Replacing residues in a nanobody against an Activator of Hsp90 ATPase homologue

The starting design is a 121-residue nanobody modelled against a Pseudonocardiaceae protein with an Activator of Hsp90 ATPase homologue 1/2-like C-terminal domain.

Target sequence: MVDTSRKLQASKVIGAPADKIFELLSDPKRHADLDDAGMLRGPEGDAPPIGGIGQVFTMNMHQDALGDYRMVNTVTAYQPASRIGWAPAMDPTCDLASKLGDMDASGHTFTYDLAEEDGGTRVTQTYEWMSVHDEEFLKLFPVVSEKDLNATLDKIESAVS

Starting nanobody: QVQLQESGGGLVQPGGSLRLSCAASGFTVGDSYMSWVRQAPGEGREWVSVIQAGSGNTYYVDSVKGRFTIARDNVKNTLYLLMDSLKSDDTAVYYCAKLIGSSMGGFGFYWGQGTQVTVSS

Numbering runs sequentially along each chain, with no antibody scheme. The binder's CDR3 loop supplies much of the interface: its Met104 nestles among target His31, Leu34, Asp35, Leu40 and Trp86, while its Phe107 and Phe109 lean on target Leu100. CDR1 and CDR2 meet the target from Lys139 to Pro142, and framework Arg45 and Trp47 reach target Ser98 to Leu100.

All structures and binding effects here are computed and would need experimental confirmation. Each mutant is compared with the parent sequence, the best design up to that point.

Binder Ser103 in CDR3 hydrogen-bonds to target Thr152 and, through its backbone, to target Gln125. Does asparagine in place of Ser103 leave binding intact?

Result: No, it is predicted to impair binding, and the parent sequence stays. The asparagine cannot be placed reliably, so its contacts offer no explanation.

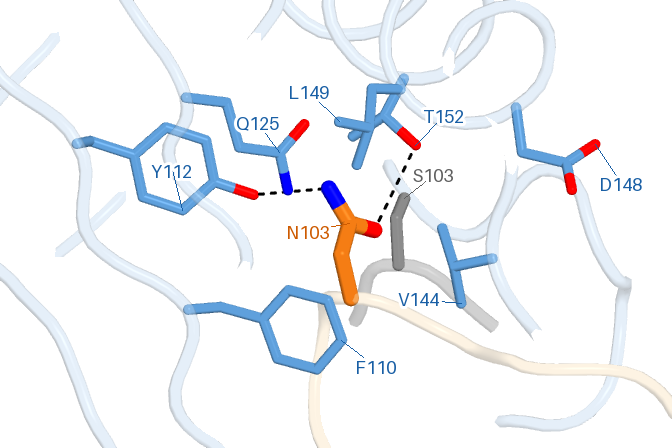
Asparagine (orange) in place of binder Ser103 (gray), with target residues in blue, including Gln125, Asp148 and Thr152. The close-ups each come from a single predicted structure, whose polar contacts are dashed; a bond that most other predictions lack is treated as absent in the text.

Binder Tyr33 in CDR1 rests against target Leu140, Phe141 and Pro142, hydrogen-bonding to the Phe141 backbone, while binder Ile100 in CDR3 touches target Met39. Would threonine in place of Tyr33, with tyrosine in place of Ile100, disrupt binding?

Result: No, predicted binding is enhanced, and both replacements are carried forward. Thr33 hydrogen-bonds to the target backbone at Leu140 and Pro142. Tyr100 spreads over target Ala37, Met39 and Gln63, hydrogen-bonding to the last. Binder Gly101 also gains a backbone bond with target Val143, although binder Arg45 loses its bond to target Ser98. The loops may fit more closely, but neither replacement can take sole credit.

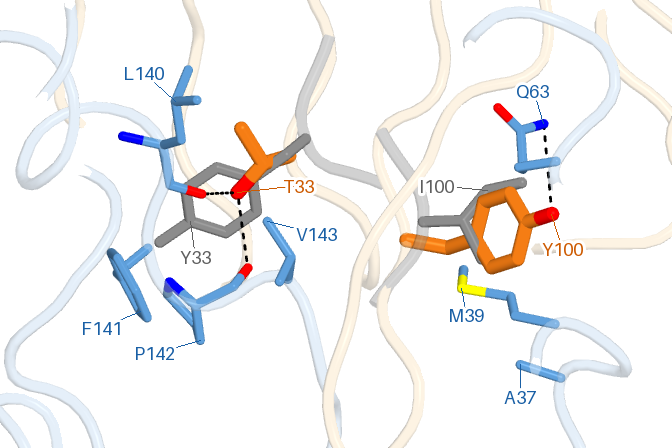
Threonine in place of Tyr33 and tyrosine in place of Ile100, with target Met39, Gln63, Leu140 and Pro142.

In CDR3, Leu99 touches target Leu140 and Val143, and binder Ser103 lies against target Phe110 while bonding to Gln125 and Thr152. Is the mutant with aspartate in place of Leu99 and arginine in place of Ser103 predicted to be the better binder?

Result: No, it is predicted far worse and is set aside. Arg103 forms salt bridges with target Asp36 and Asp148, but Asp99 loses target Leu140. Placing a charge against a hydrophobic patch may be costly, as may fitting in a long arginine; the effects cannot be separated.

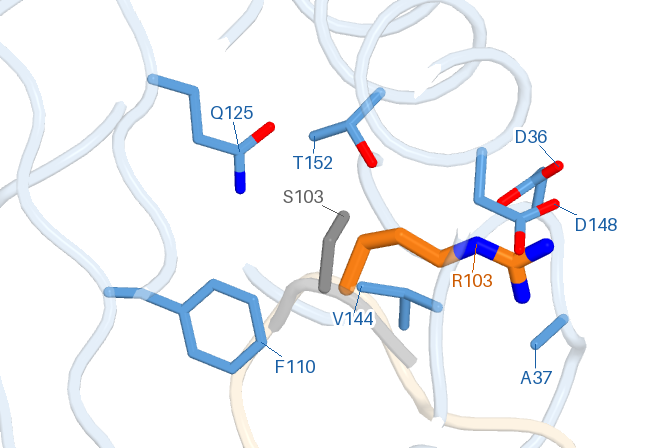
Arginine in place of Ser103, with target Asp36, Gln125, Asp148 and Thr152.

Binder Phe109 in CDR3 sits against target Ala65 and Leu66, its backbone bonded to target Gln63. Put plainly, does tyrosine in place of Phe109 help or harm binding?

Result: It helps greatly in the prediction and joins the parent sequence. Tyr109 keeps those contacts, touches target Leu100 and hydrogen-bonds to the backbone of target Lys99. Binder Arg45 also engages target Ala65, Ser98 and Lys99. The added hydroxyl probably anchors a ring that already fits.

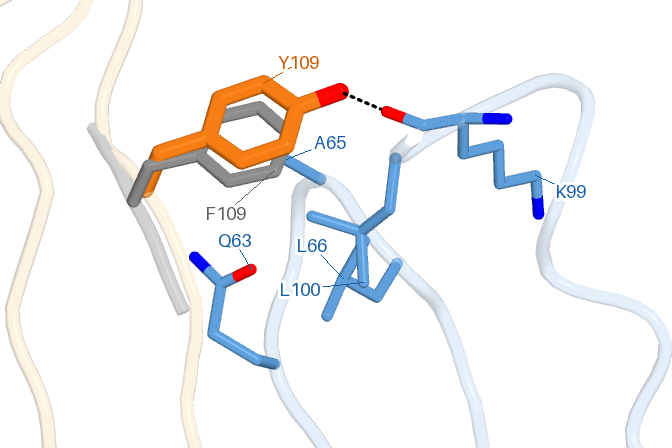
Tyrosine in place of Phe109, with target Ala65, Leu66, Lys99 and Leu100.

Binder Tyr59 in CDR2 leans on target Lys139. Can I order proline in place of Tyr59 without worrying about losing binding?

Result: Yes, as far as predictions go: binding should improve, and proline is kept. Pro59 still touches Lys139. Binder Trp47 gains contact with target Leu140 and a bond to the target Leu100 backbone, while binder Thr33 loses its bond to Leu140. Proline restricts the backbone, which may settle the neighbouring framework against the target.

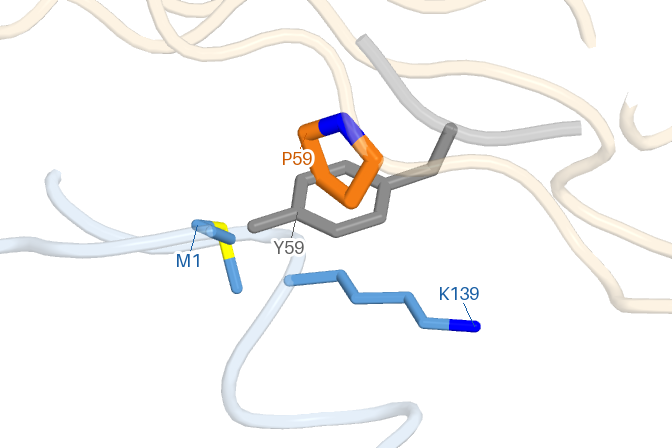
Proline in place of Tyr59, with target Met1 and Lys139.

Binder Gly101 in CDR3 hydrogen-bonds backbone to backbone with target Val143. Does methionine in place of Gly101 leave binding intact?

Result: No, modelled binding is severely impaired, so glycine stays. Met101 reaches target His108, Tyr127, Phe141, Val143 and Val144, but the backbone bond disappears, as do some framework contacts. Despite its new contacts, the side chain probably crowds a closely fitting loop.

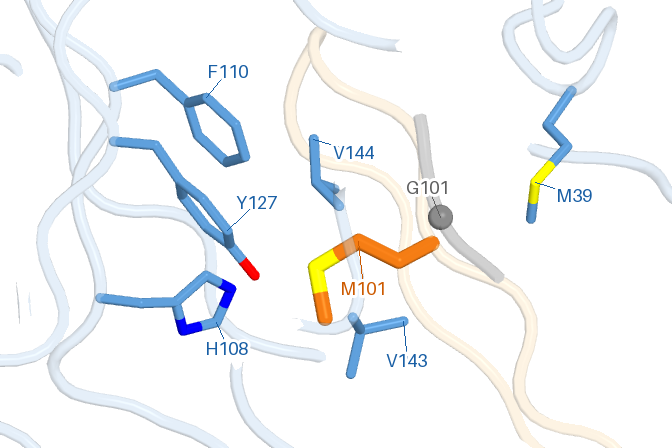
Methionine in place of Gly101, with target His108, Tyr127, Val143 and Val144.

Binder Thr33 bonds to the target Pro142 backbone, and binder Tyr100 covers target Ala37, Met39 and Gln63. Would isoleucine in place of Thr33, with valine in place of Tyr100, disrupt binding?

Result: Yes, predicted binding is badly disrupted, and neither is kept. Ile33 touches target Pro142 and Val143 without a hydrogen bond, Val100 retains only Met39, and binder Gly101 loses its backbone bond. Both the missing threonine hydroxyl and the smaller surface of valine could contribute.

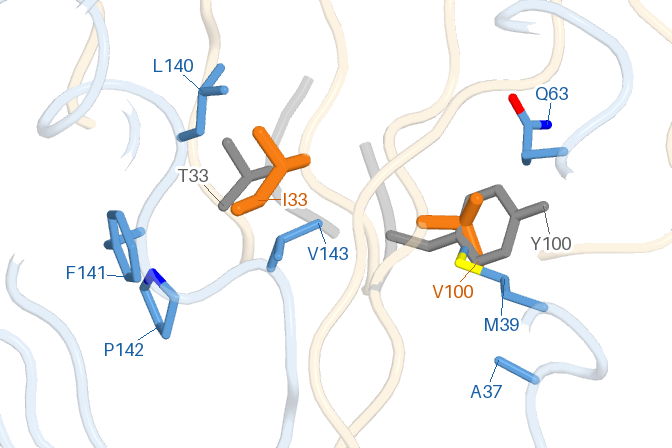
Valine in place of Tyr100 and isoleucine in place of Thr33, with target Met39, Gln63, Pro142 and Val143.

Binder Gly101 pairs with the target Val143 backbone, while binder Tyr109 contacts target Gln63, Ala65, Leu66 and Lys99. Is the mutant with isoleucine in place of Gly101 and methionine in place of Tyr109 predicted to bind better?

Result: No, it is predicted far worse, and the parent sequence stands. Ile101 keeps the backbone bond and adds contacts including target His108, Phe110 and Phe137. Met109 gives up Ala65 and the Lys99 bond. Crowding by isoleucine, loss of the tyrosine, or both may be responsible.

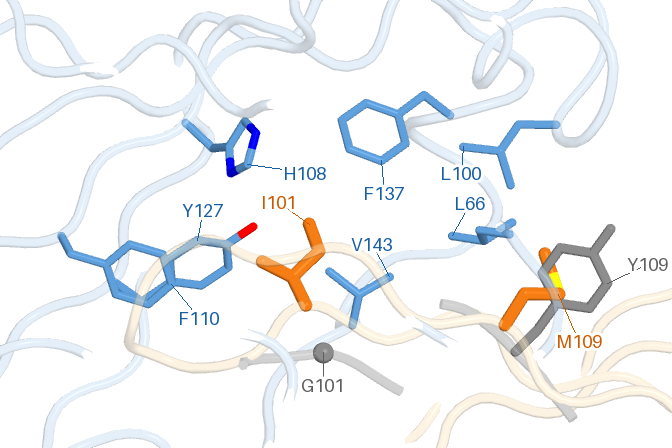
Isoleucine in place of Gly101 and methionine in place of Tyr109, with target Leu66, His108, Phe110 and Val143.

In CDR3, Ser102 hydrogen-bonds to target Asp35, and its neighbour Ser103 to target Asp36, Gln125 and Thr152. Does tyrosine in place of Ser102, with threonine in place of Ser103, help or harm?

Result: It harms predicted binding greatly, so both serines remain. The positions of the new residues are uncertain. This polar patch may suit small side chains, but there are no dependable contacts to confirm that.

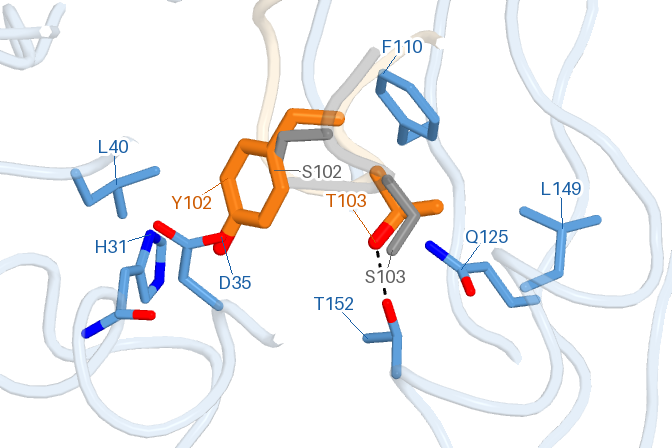
Threonine in place of Ser103 and tyrosine in place of Ser102, with target Asp35, Gln125 and Thr152.

Binder Asn57 in CDR2 only grazes target Met1 and Asp3, whereas binder Tyr109 lies on target Ala65 and Leu66 and bonds to the Lys99 backbone. Can I order aspartate in place of Asn57, with phenylalanine in place of Tyr109, without losing binding?

Result: No, binding is expected to drop, and the mutant is discarded. Asp57 finds no lasting partner. Phe109 touches target Ala65, Leu66 and Leu100 but lacks the Lys99 bond. Given the earlier gain from tyrosine alone, the missing hydroxyl is the likelier cause.

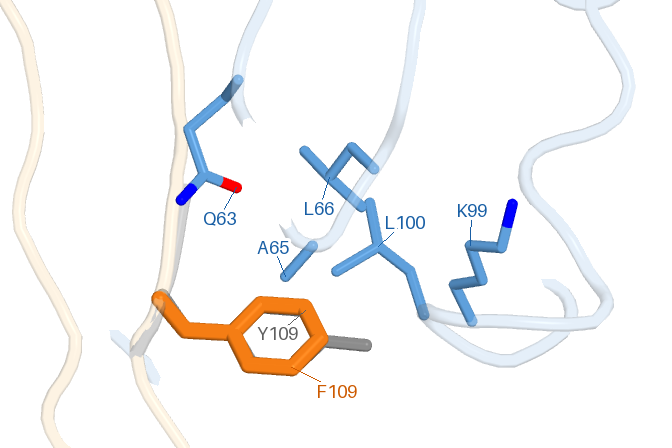
Phenylalanine in place of Tyr109, with target Ala65, Leu66, Lys99 and Leu100.

Binder Thr33 offers its hydroxyl to the target Pro142 backbone. In which direction does phenylalanine in place of Thr33 shift affinity?

Result: Downward; computed affinity drops steeply, and threonine stays. Phe33 touches target Leu140 but makes no hydrogen bond, and binder Arg45 and Trp47 lose contacts. The bulky ring probably shifts how the nanobody sits.

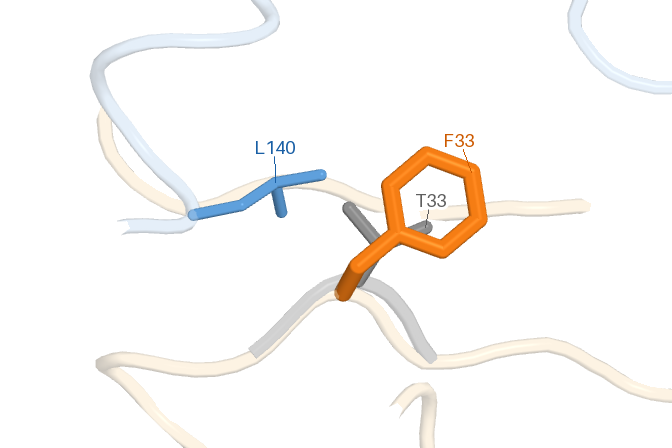
Phenylalanine in place of Thr33, with target Leu140 and the old binder overlaid on the new pose.

Binder Gly101 meets target Val143 through its backbone alone. Does valine in place of Gly101 leave binding intact?

Result: No, predicted binding is much weaker, and glycine is retained. Val101 touches target Val143 and Val144, but its backbone bond is gone, as is the bond from binder Thr33 to target Pro142. Together with the methionine and isoleucine mutants, this suggests there is little room for a side chain.

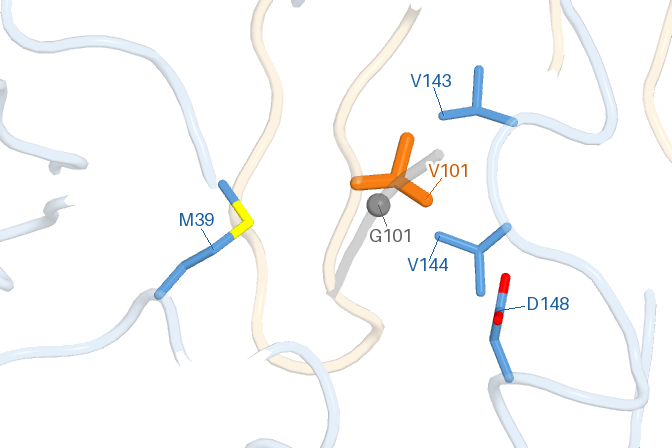
Valine in place of Gly101, with target Met39, Val143, Val144 and Asp148.

Binder Asn57 lies at the interface edge, brushing target Met1 and Asp3. Would lysine in place of Asn57 disrupt binding?

Result: No, modelled binding looks undisturbed, and the parent sequence is unchanged. Lys57 makes no persistent contact with the target, which probably explains why its charge matters little.

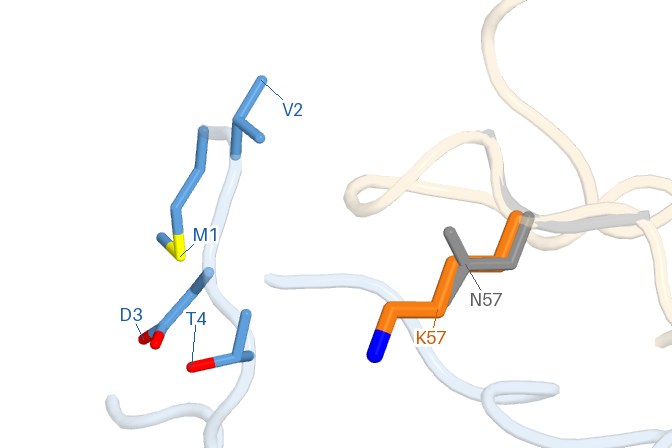
Lysine in place of Asn57, with target Met1, Val2, Asp3 and Thr4.

Binder Thr33 links CDR1 to the target backbone at Pro142. Is the mutant with leucine in place of Thr33 predicted to be the better binder?

Result: No, it is predicted far worse and is dropped. Leu33 trades that hydrogen bond for contact with target Val143, and binder Arg45 and Trp47 again lose contacts. A larger hydrophobic group seems unable to stand in for a compact, hydroxyl-bearing one.

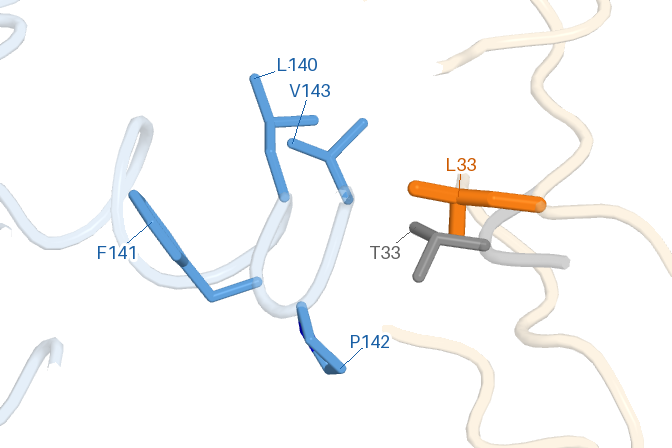
Leucine in place of Thr33, with target Leu140, Phe141, Pro142 and Val143.

Binder Tyr100 lies across target Ala37, Met39 and Gln63 and hydrogen-bonds to that glutamine. Does phenylalanine in place of Tyr100 help or harm?

Result: Neither, really; predicted binding is about the same, and tyrosine stays. Phe100 covers the same residues without the hydrogen bond, suggesting that the ring matters more here than the hydroxyl.

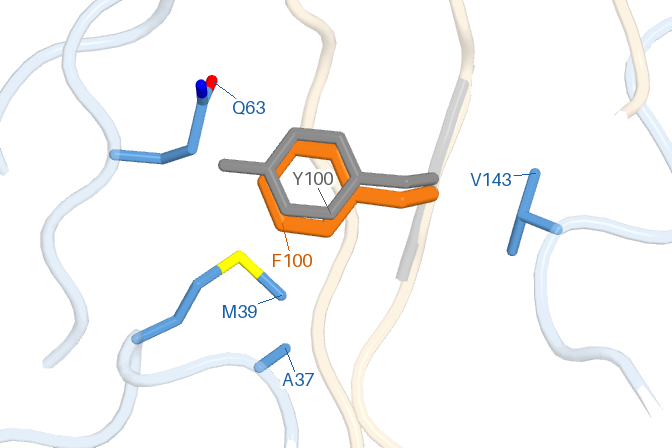
Phenylalanine in place of Tyr100, with target Ala37, Met39, Gln63 and Val143.

The best design overall has threonine in place of Tyr33, proline in place of Tyr59, tyrosine in place of Ile100 and tyrosine in place of Phe109. It is predicted to bind far better than the starting design, and its interface is modelled with confidence.

Final nanobody: QVQLQESGGGLVQPGGSLRLSCAASGFTVGDSTMSWVRQAPGEGREWVSVIQAGSGNTPYVDSVKGRFTIARDNVKNTLYLLMDSLKSDDTAVYYCAKLYGSSMGGFGYYWGQGTQVTVSS

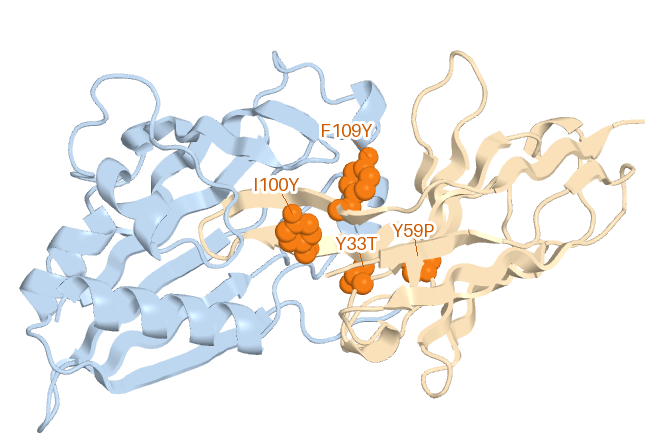
The final complex, with the target pale blue, the binder pale orange and the side chains that differ from the start as orange spheres.

What does this target want from a binder? The predictions favor hydrogen bonds to its backbone: from a compact threonine at binder position 33 to target Pro142, from glycine at 101 to target Val143, and from tyrosine at 109 to target Lys99. They also favor proline at binder position 59, accept either tyrosine or phenylalanine at 100, and tolerate lysine at 57.

The preferred models keep binder Ser102 and Ser103 beside target Asp35, Asp36 and Thr152, and hydrophobic binder Leu99, Met104 and Phe107 against largely nonpolar surfaces, supported by framework Arg45 and Trp47. Of these, only Ser103 is tested alone. The predictions argue against larger hydrophobic residues at binder positions 33 and 101, against losing the hydroxyl at 109 and, less certainly, against enlarging the serines or putting a charge at 99. Added contacts tend to count for little when they unsettle the existing fit.